# Design review: an antibody Fv against tubulin-specific chaperone A

The target is tubulin-specific chaperone A from Agaricomycetes.

Target sequence, possibly a single domain of the protein: MSDIATIRRQLKIKTGVVKRLTKEVKVYEAEVEVLQKRLDKFIEESAEEWDIKNGRKVLEEGMKMIPDTQNRLSNYAKELVDIVGHAKQEPAFNGDADLAAAEDALKNAGFTS

Starting Fv, numbered sequentially along each chain: VH: EVQLQQSGVELVRAGSSVKMSCKASGYFITLYAMNWVKQRPGQGLEWIGYNDPEKGKIAYNEKFKGKTTLTVDKSSSTAYMQLRSLTSEDSAVYFCARLPSPRGPAYFPYWGQGTTLTVSS VL: DIQMTQIPSSLSASLGDRVSISCRASQDIGVDLNWYQQKPDGTIKLLIYFAIILQSGVPSRFSGSGSGTDYSLTISNLEQEDIATYFCQQDDSEPLTFGGGTKLEIK

Predicted starting complex, target first:
């Protein structure tokens, strides 16, 4: 397996993972917003104490997903940054679509290559 | 700790119905869709569908539409799957499974232990 | 429906061996590919998600690779507890579909 083939394979895999994790962070952020509004409504409408307590627990569980997913995203993004660096040292990747996609995924995740 | 505890072995006659349960603990059953999976002896796994109580949505694999009914009882934290008009092809192990997150990807870090259904003629 | 083709259907290997199981999707599913282990007692455990991410608590001798349509699960340094049937599953689109399984035995 050539160094070029290895770099290309890792670019495709890690780009896919970074893009997926970026999407998941946004999904969790949106869900937390929904859960917060639901809890606020329970409190405002004087729902049973049990409902309010459960609403708080659900919100807390949802909030934990954000830092967990961001940590996972950071780890794979760091790996992708390294792979991008190796690819940029190879003339075979000049104007390469997989390299461009990787750089775009890093930008959308808040990282620079 | 998330746990899914399924009801025990079922032996039922062809033509009848059965309702099996999946009791959830360690989380709020209303927040996550409960998925169901079928495994016939010596065969692979087939996705049946899910019930998502939070969104009021039930989705079925087309193959199982009309055969199955998926419900959730919030007060007992229990999901149910009912199979109707049973035949020998319904003899299988049935699993409940939960998503990693409320809106996340459909992979399953949490599984019940399975309920074995045997349909006799 | 996305068909998942798993090869081989069964596999026999020795302790300490390195084995690989192949999974092919009938269309591009990116990294939306997961791997499960089903022990002989029937219990199912998630091993890998998003093609390569190891689930918490899963030994590092398990690894995944692939994207697009071709994926593999590799078990290095095979141990007795790895006797199981392994399934791939796509979560790119409904209906969710699984590979036919690979039964792993230790000789």
């Amino acid at each position: 397996m050539s160094d070029i083939a290895t770099i290309r394979r890792q670019l495709k895999i890690k780009t896919g993972v970074v893009k997926r994790l970026t999407k998941e962070v946004k999904v969790y952020e949106a869900e937390v917003e929904v859960l917060q509004k639901r809890l606020d409504k329970f409190i405002e409408e004087s729902a049973e104490e049990w409902d309010i307590k459960n609403g708080r627990k659900v919100l807390e569980e949802g909030m934990k997903m954000i830092p967990d997913t961001q940590n996972r995203l950071s780890n794979y993004a760091k790996e992708l940054v390294d792979i991008v660096g190796h690819a940029k040292q190879e003339p075979a990747f000049n104007g390469d679509a997989d390299l461009a996609a990787a750089e775009d995924a890093l930008k959308n995740a808040g990282f620079t290559s | 700790e998330v746990q899914l505890q399924q009801s025990g072995v079922e032996l039922v006659r062809a033509g009848s119905s059965v309702k099996m349960s999946c009791k959830a603990s360690g989380y709020f059953i209303t927040l996550y869709a409960m998925n169901w999976v079928k495994q016939r002896p010596g065969q692979g796994l087939e996705w049946i569908g899910y019930n998502d109580p939070e969104k009021g949505k039930i989705a079925y694999n087309e193959k199982f539409k009309g055969k199955t009914t998926l419900t959730v009882d919030k007060s007992s934290s229990t999901a149910y799957m009912q199979l109707r008009s049973l035949t020998s092809e319904d003899s299988a192990v049935y699993f409940c499974a939960r998503l990693p997150s409320p809106r996340g990807p459909a992979y399953f870090p949490y599984w019940g232990q399975g309920t074995t259904l045997t349909v006799s003629s | 429906d996305i068909q998942m083709t798993q090869i081989p259907s069964s596999l026999s290997a020795s302790l300490g061996d390195r084995v690989s199981i192949s999974c092919r999707a009938s269309q591009d599913i990116g990294v939306d590919l997961n791997w499960y282990q089903q022990k002989p007692d029937g219990t199912i455990k998630l091993l890998i998600y998003f093609a390569i991410i190891l689930q918490s608590g899963v030994p590092s001798r398990f690894s995944g690779s692939g994207s697009g349509t071709d994926y593999s699960l590799t078990i290095s340094n095979l141990e007795q507890e790895d006797i199981a049937t392994y399934f791939c599953q796509q979560d790119d689109s409904e209906p969710l579909t699984f590979g036919g399984g690979t039964k792993l035995e230790i000789k």

Every structure and outcome here is a computed prediction, and none rests on a binding measurement.

## 1. H:S101T

The first swap adds a methyl group to H:S101, a CDR-H3 residue that rests against target Y28. (H: and L: mark the binder's heavy and light chains; residues without a prefix belong to the target.) The mutant is predicted to bind about as well as the starting design, which remains the current lead. Threonine keeps the Y28 contact and also reaches M65, but the extra contact appears to be worth little.

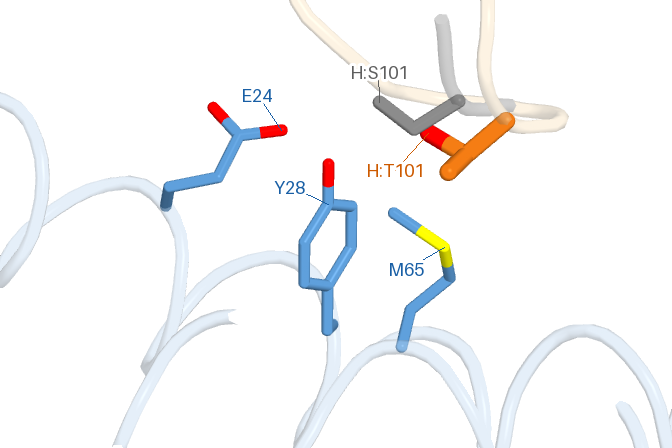
H:S101T beside target E24, Y28 and M65, with the old side chain in gray, the new one in orange and target residues in blue. Here and below, any dashes link polar atoms that lie close in one sampled model; the text goes by what most predictions agree on, which may be fewer bonds.

## 2. H:R98K

H:R98 sits at the base of CDR-H3 and has no consistent contact with the target. With lysine in its place, the modelled interface is essentially unchanged in quality, and the swap is not kept. Lysine finds no steady partner on the target either. One long, positively charged side chain probably serves much like another here.

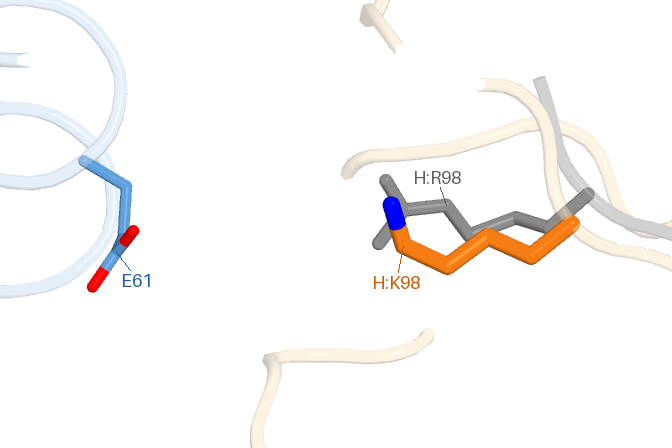
H:R98K, shown with target E61.

## 3. H:E54Y

In CDR-H2, tyrosine replaces H:E54, which forms a salt bridge with target R38. Predicted binding stays about level, so the current lead keeps its glutamate. The tyrosine gives up the ion pair and leans on V34 instead. The new nonpolar contact may offset the loss, or neither interaction may contribute much.

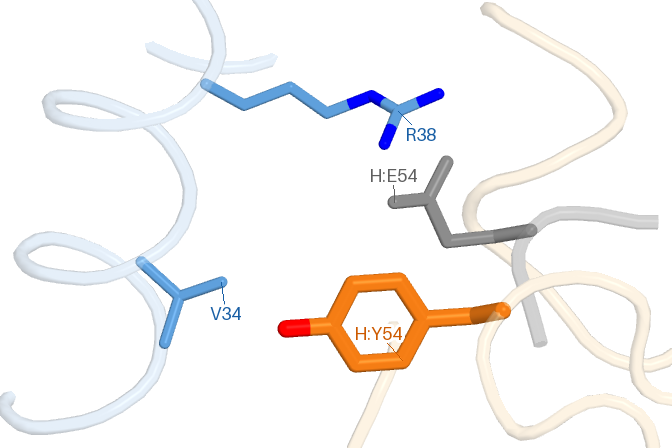
H:E54Y with target V34 and R38.

## 4. H:F28E

The ring of H:F28 in CDR-H1 lies against target N54, and this mutant exchanges it for glutamate. The modelled interface neither improves nor deteriorates appreciably, and phenylalanine stays. The glutamate only grazes K57, without forming a salt bridge. That such different side chains fare alike suggests the design depends little on this position.

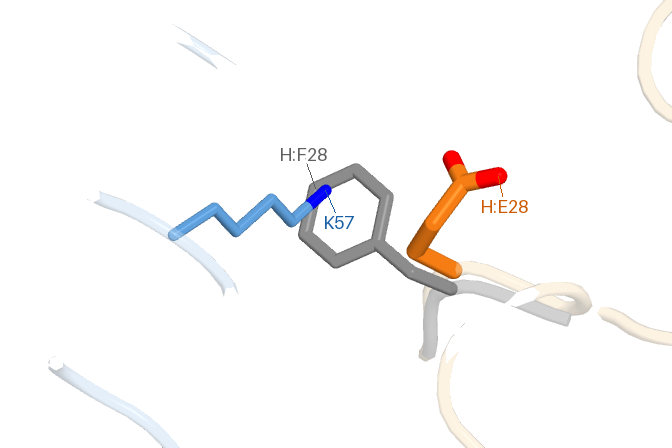
H:F28E near target K57, with the old binder superimposed on the new pose.

## 5. H:R98M

Methionine, which is long and flexible but uncharged, now replaces H:R98, the arginine without a steady target partner. This mutant is predicted to bind better and becomes the current lead.

Methionine makes no lasting target contact of its own, and the differences appear elsewhere: H:Y27 settles against K57, while L:I53 loses touch with V17 and R72. These contacts do not clearly explain the gain. Since lysine makes no difference and methionine helps, a neutral, hydrophobic side chain may sit better at the base of CDR-H3 and indirectly adjust the neighbouring loops.

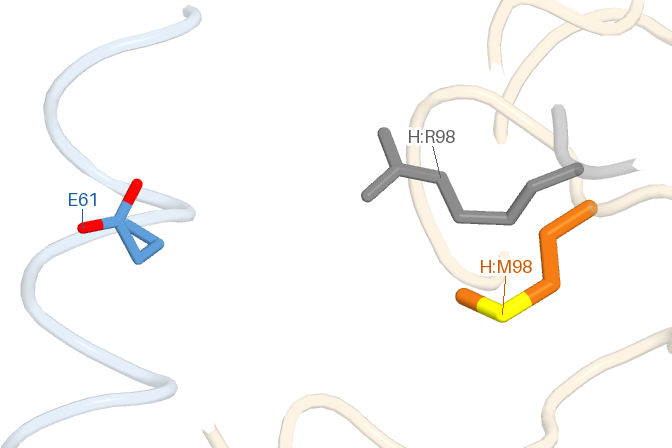
H:R98M, shown with target E61.

## 6. L:D32Y

L:D32 in CDR-L1 forms a salt bridge with target R20, and the swap puts tyrosine there. The modelled interface deteriorates sharply, leaving the H:R98M design as the current lead. Tyrosine lies against R20 and hydrogen-bonds to it, while L:V31 gains contact with R20 and L:I53 regains V17. These additions apparently cannot replace a negative charge facing the arginine, and the large ring may also be awkward in a space suited to aspartate.

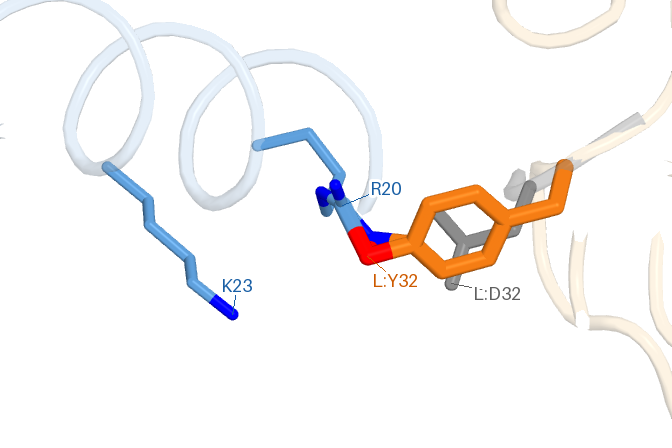
L:D32Y with target R20 and K23.

## 7. H:S101K

This swap places a long, positively charged lysine at H:S101, where serine touches target Y28. The mutant is predicted to bind much like the current lead and is set aside. Lysine preserves the Y28 contact and adds a salt bridge to E24, and L:I53 returns to R72. The cost of desolvating and immobilising a flexible lysine may cancel what the new ion pair provides.

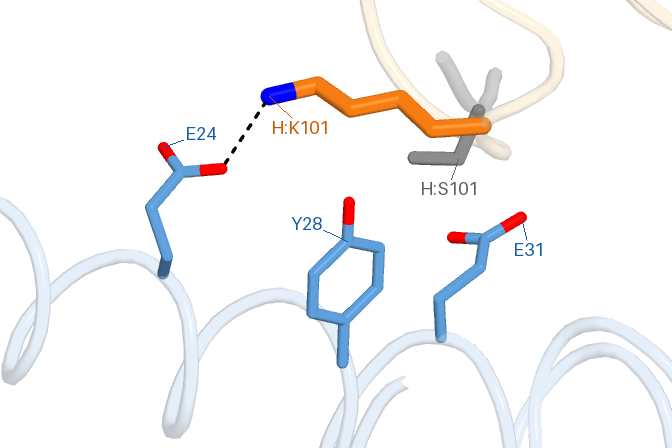
H:S101K among target E24, Y28 and E31.

## 8. L:I52L

L:I52 in CDR-L2 nestles among target I13, K14, V17 and Y76. Changing it to its isomer leucine gives a mutant that is predicted to bind worse, so isoleucine is retained. Leucine still meets I13, V17 and Y76 but loses K14, while neighbouring L:I53 recovers V17 and R72. With size and hydrophobicity nearly equal, shape is the likely cause: isoleucine branches closer to the backbone and seems to fit this helical surface more closely.

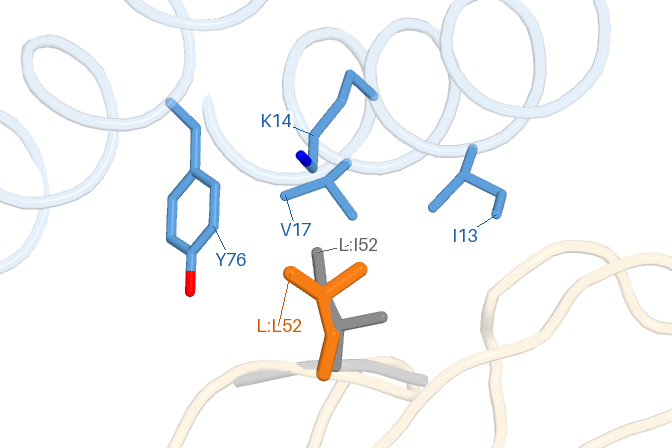
L:I52L with target I13, K14, V17 and Y76.

## 9. L:I53D

Next along CDR-L2, L:I53 touches target L21 and Y76 in the current lead and is swapped for aspartate. Predicted binding is far worse, and the swap is dropped. Aspartate stays against Y76 and forms a hydrogen bond with it, but the L21 contact disappears; elsewhere, H:P105 picks up R20. A carboxylate on this largely nonpolar patch probably pays more to shed its water than the hydrogen bond returns.

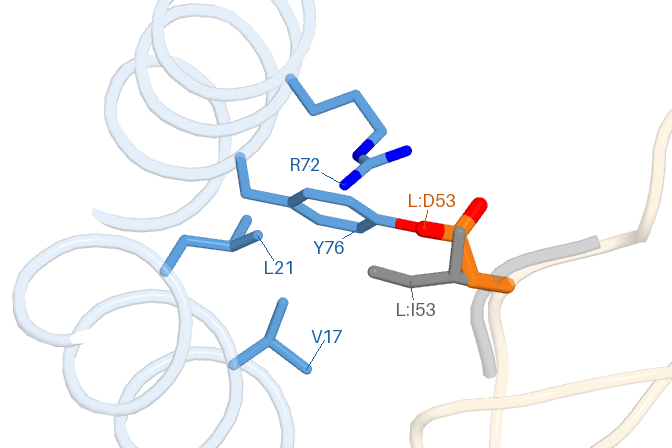
L:I53D with target V17, L21, R72 and Y76.

## 10. L:D32L

Leucine resembles aspartate in shape but has no charge, and here it replaces L:D32, the salt-bridge partner of target R20. The modelled interface deteriorates, and the current lead stands. Leucine makes only nonpolar contact with R20, and the salt bridge between L:D91 in CDR-L3 and that arginine is lost as well. Both neutral replacements at L:32 do harm, which points to charge as the useful property. The contacts do not show why tyrosine costs more, though its bulk may contribute.

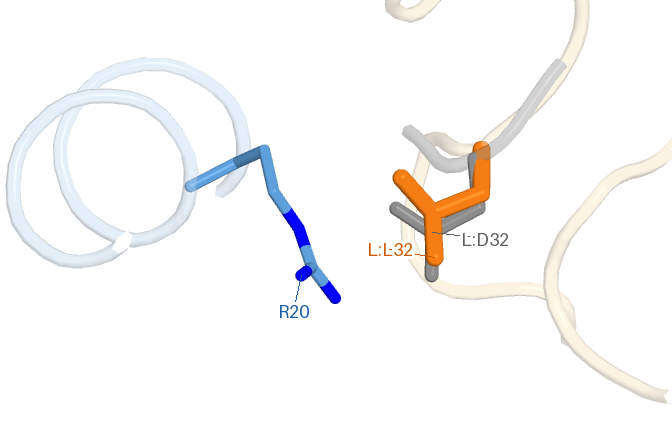
L:D32L facing target R20.

## 11. L:V31S

L:V31 in CDR-L1 covers target G16 and V17, and the swap substitutes a smaller, polar serine. There is no appreciable change in predicted binding, and valine is carried forward.

Serine has no stable contact with the target, and the Fv shifts its pose. H:E1 gains a backbone hydrogen bond with E61, and H:Y32 both touches and hydrogen-bonds to E31. Meanwhile H:Y27 leaves K57, H:P105 leaves E24 and L:F50 leaves L21. The even outcome may reflect compensation across the interface, so it does not establish that the valine is idle.

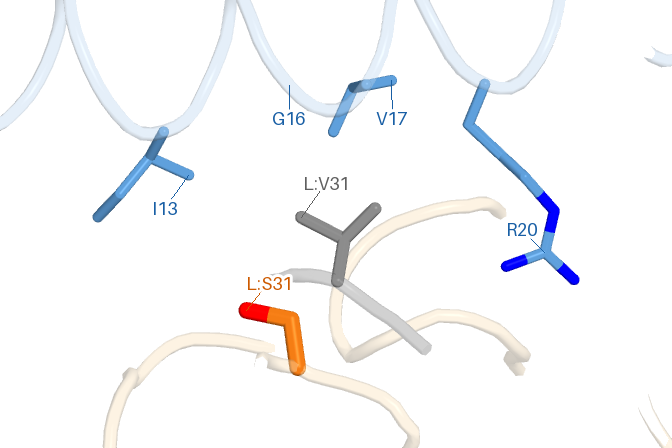
L:V31S with target I13, G16, V17 and R20.

## 12. L:I52R

Arginine takes the place of L:I52, the isoleucine seated among target I13, K14, V17 and Y76. The mutant is predicted to bind far worse and is discarded. Its placement on the target is too uncertain for new contacts to be assigned. A plausible reading is that a long, charged side chain cannot fit this compact hydrophobic site, particularly beside the positive charge of K14.

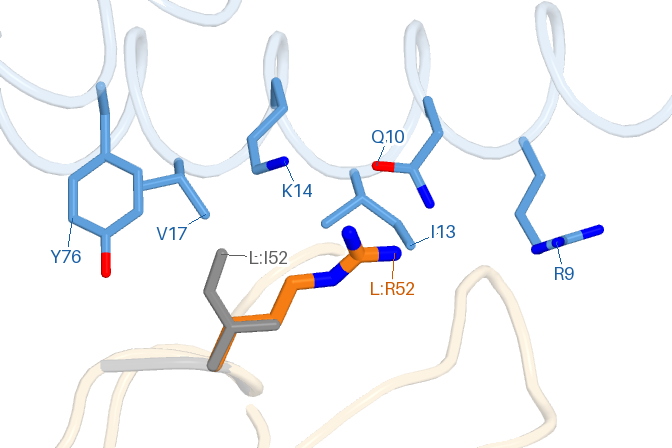
L:I52R superimposed on the earlier design's pose, with target R9, Q10, I13, K14, V17 and Y76.

## 13. L:I52T

Threonine shares the branching of L:I52 but brings a shorter, more polar side chain to the site formed by target I13, K14, V17 and Y76. The modelled interface deteriorates severely, and isoleucine again stays.

Threonine only brushes I13, V17 and Y76. In CDR-H3, H:R103 takes over from H:P105 against E24, forming a salt bridge there while approaching the like-charged R20. Branching alone is evidently insufficient at L:52. Taken together, leucine, arginine and threonine suggest that the site needs both the nonpolar volume and the shape of isoleucine.

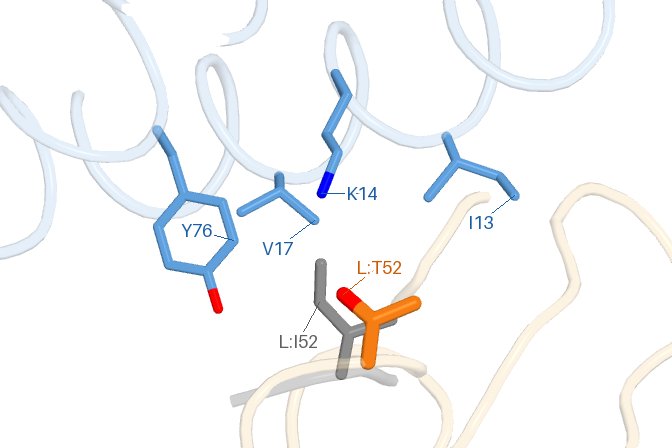
L:I52T with target I13, K14, V17 and Y76.

## 14. H:S101T

The threonine swap at H:S101, whose serine rests on target Y28, is now made in a design carrying H:R98M. This time the modelled interface improves, and H:R98M/S101T becomes the current lead.

Threonine itself makes only glancing contact with Y28. Around it, H:R103 forms a salt bridge with E24 despite nearing the positive R20, H:P105 withdraws from E24, and L:I53 regains R72. The branched side chain may favor a different arrangement of CDR-H3, although the H:R103 bridge also appears with L:I52T and is no guarantee of a gain. Because the same swap is neutral in the starting design, its benefit seems to depend on H:M98.

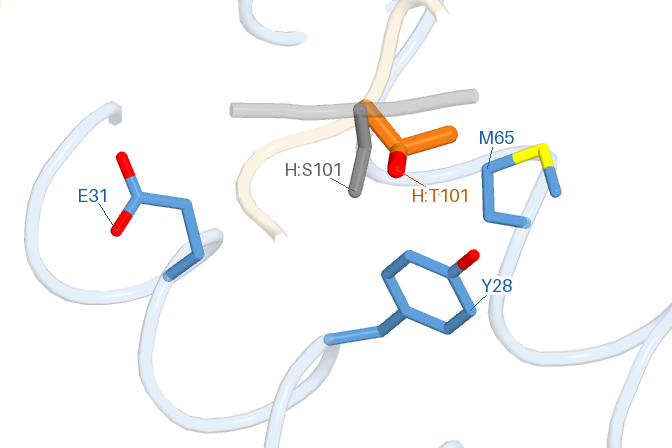
H:S101T with target Y28, E31 and M65.

## 15. H:P102M

H:P102 in CDR-H3 sits against target E31 and is exchanged for methionine. The resulting mutant is predicted to bind better and takes over as the current lead.

Methionine keeps the E31 contact, adds a backbone hydrogen bond to it and extends along the helix to V34 and L35. H:T101 now hydrogen-bonds to E31 too, and H:Y27 gains a backbone hydrogen bond with N54. Replacing proline frees a backbone NH and relaxes the loop's geometry, while the longer side chain reaches more hydrophobic surface. Both effects probably help, but this mutant cannot separate them.

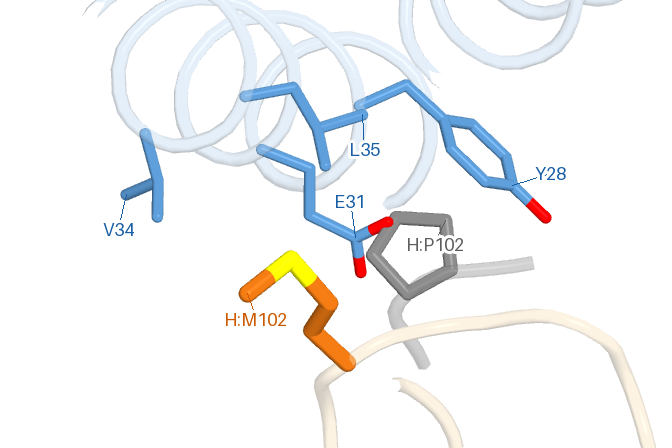
H:P102M with target Y28, E31, V34 and L35.

## The resulting design

The best design overall is H:R98M/S101T/P102M, with the light chain unchanged. It is predicted to bind far better than the starting Fv, and its interface is modelled with confidence.

Final sequence: VH: EVQLQQSGVELVRAGSSVKMSCKASGYFITLYAMNWVKQRPGQGLEWIGYNDPEKGKIAYNEKFKGKTTLTVDKSSSTAYMQLRSLTSEDSAVYFCAMLPTMRGPAYFPYWGQGTTLTVSS VL: DIQMTQIPSSLSASLGDRVSISCRASQDIGVDLNWYQQKPDGTIKLLIYFAIILQSGVPSRFSGSGSGTDYSLTISNLEQEDIATYFCQQDDSEPLTFGGGTKLEIK

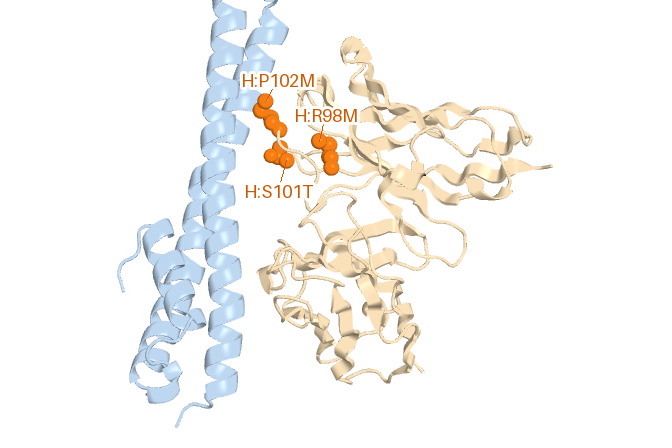
The whole final complex, with the target in pale blue, the binder in pale orange and side chains that differ from the start as orange spheres.

## What this target wants from a binder

The predictions favor closely fitted hydrophobic side chains over the target patch of I13, V17, L21 and Y76, with isoleucine at both L:52 and L:53. They also favor negative charge at target R20, supplied by L:D32 alongside L:D91. Nearby, L:F50 lies across R20, L21 and E24, and L:Y49 hydrogen-bonds to R72, though neither is tested by a swap.

In CDR-H3, the preferred combination is an uncharged methionine at H:98, threonine at H:101 and methionine at H:102. This loop offers hydrogen bonds to E31, nonpolar cover for V34 and L35, and a salt bridge from H:R103 to E24. Positions H:28, H:54 and L:31 look more tolerant, on the evidence of one swap each.

The predictions argue against neutralising L:D32, placing charge at L:52 or L:53, and shrinking or reshaping L:I52. A new hydrogen bond or salt bridge is not enough by itself: the favored designs keep the light chain's hydrophobic fit and its acidic partners for R20 while refining CDR-H3.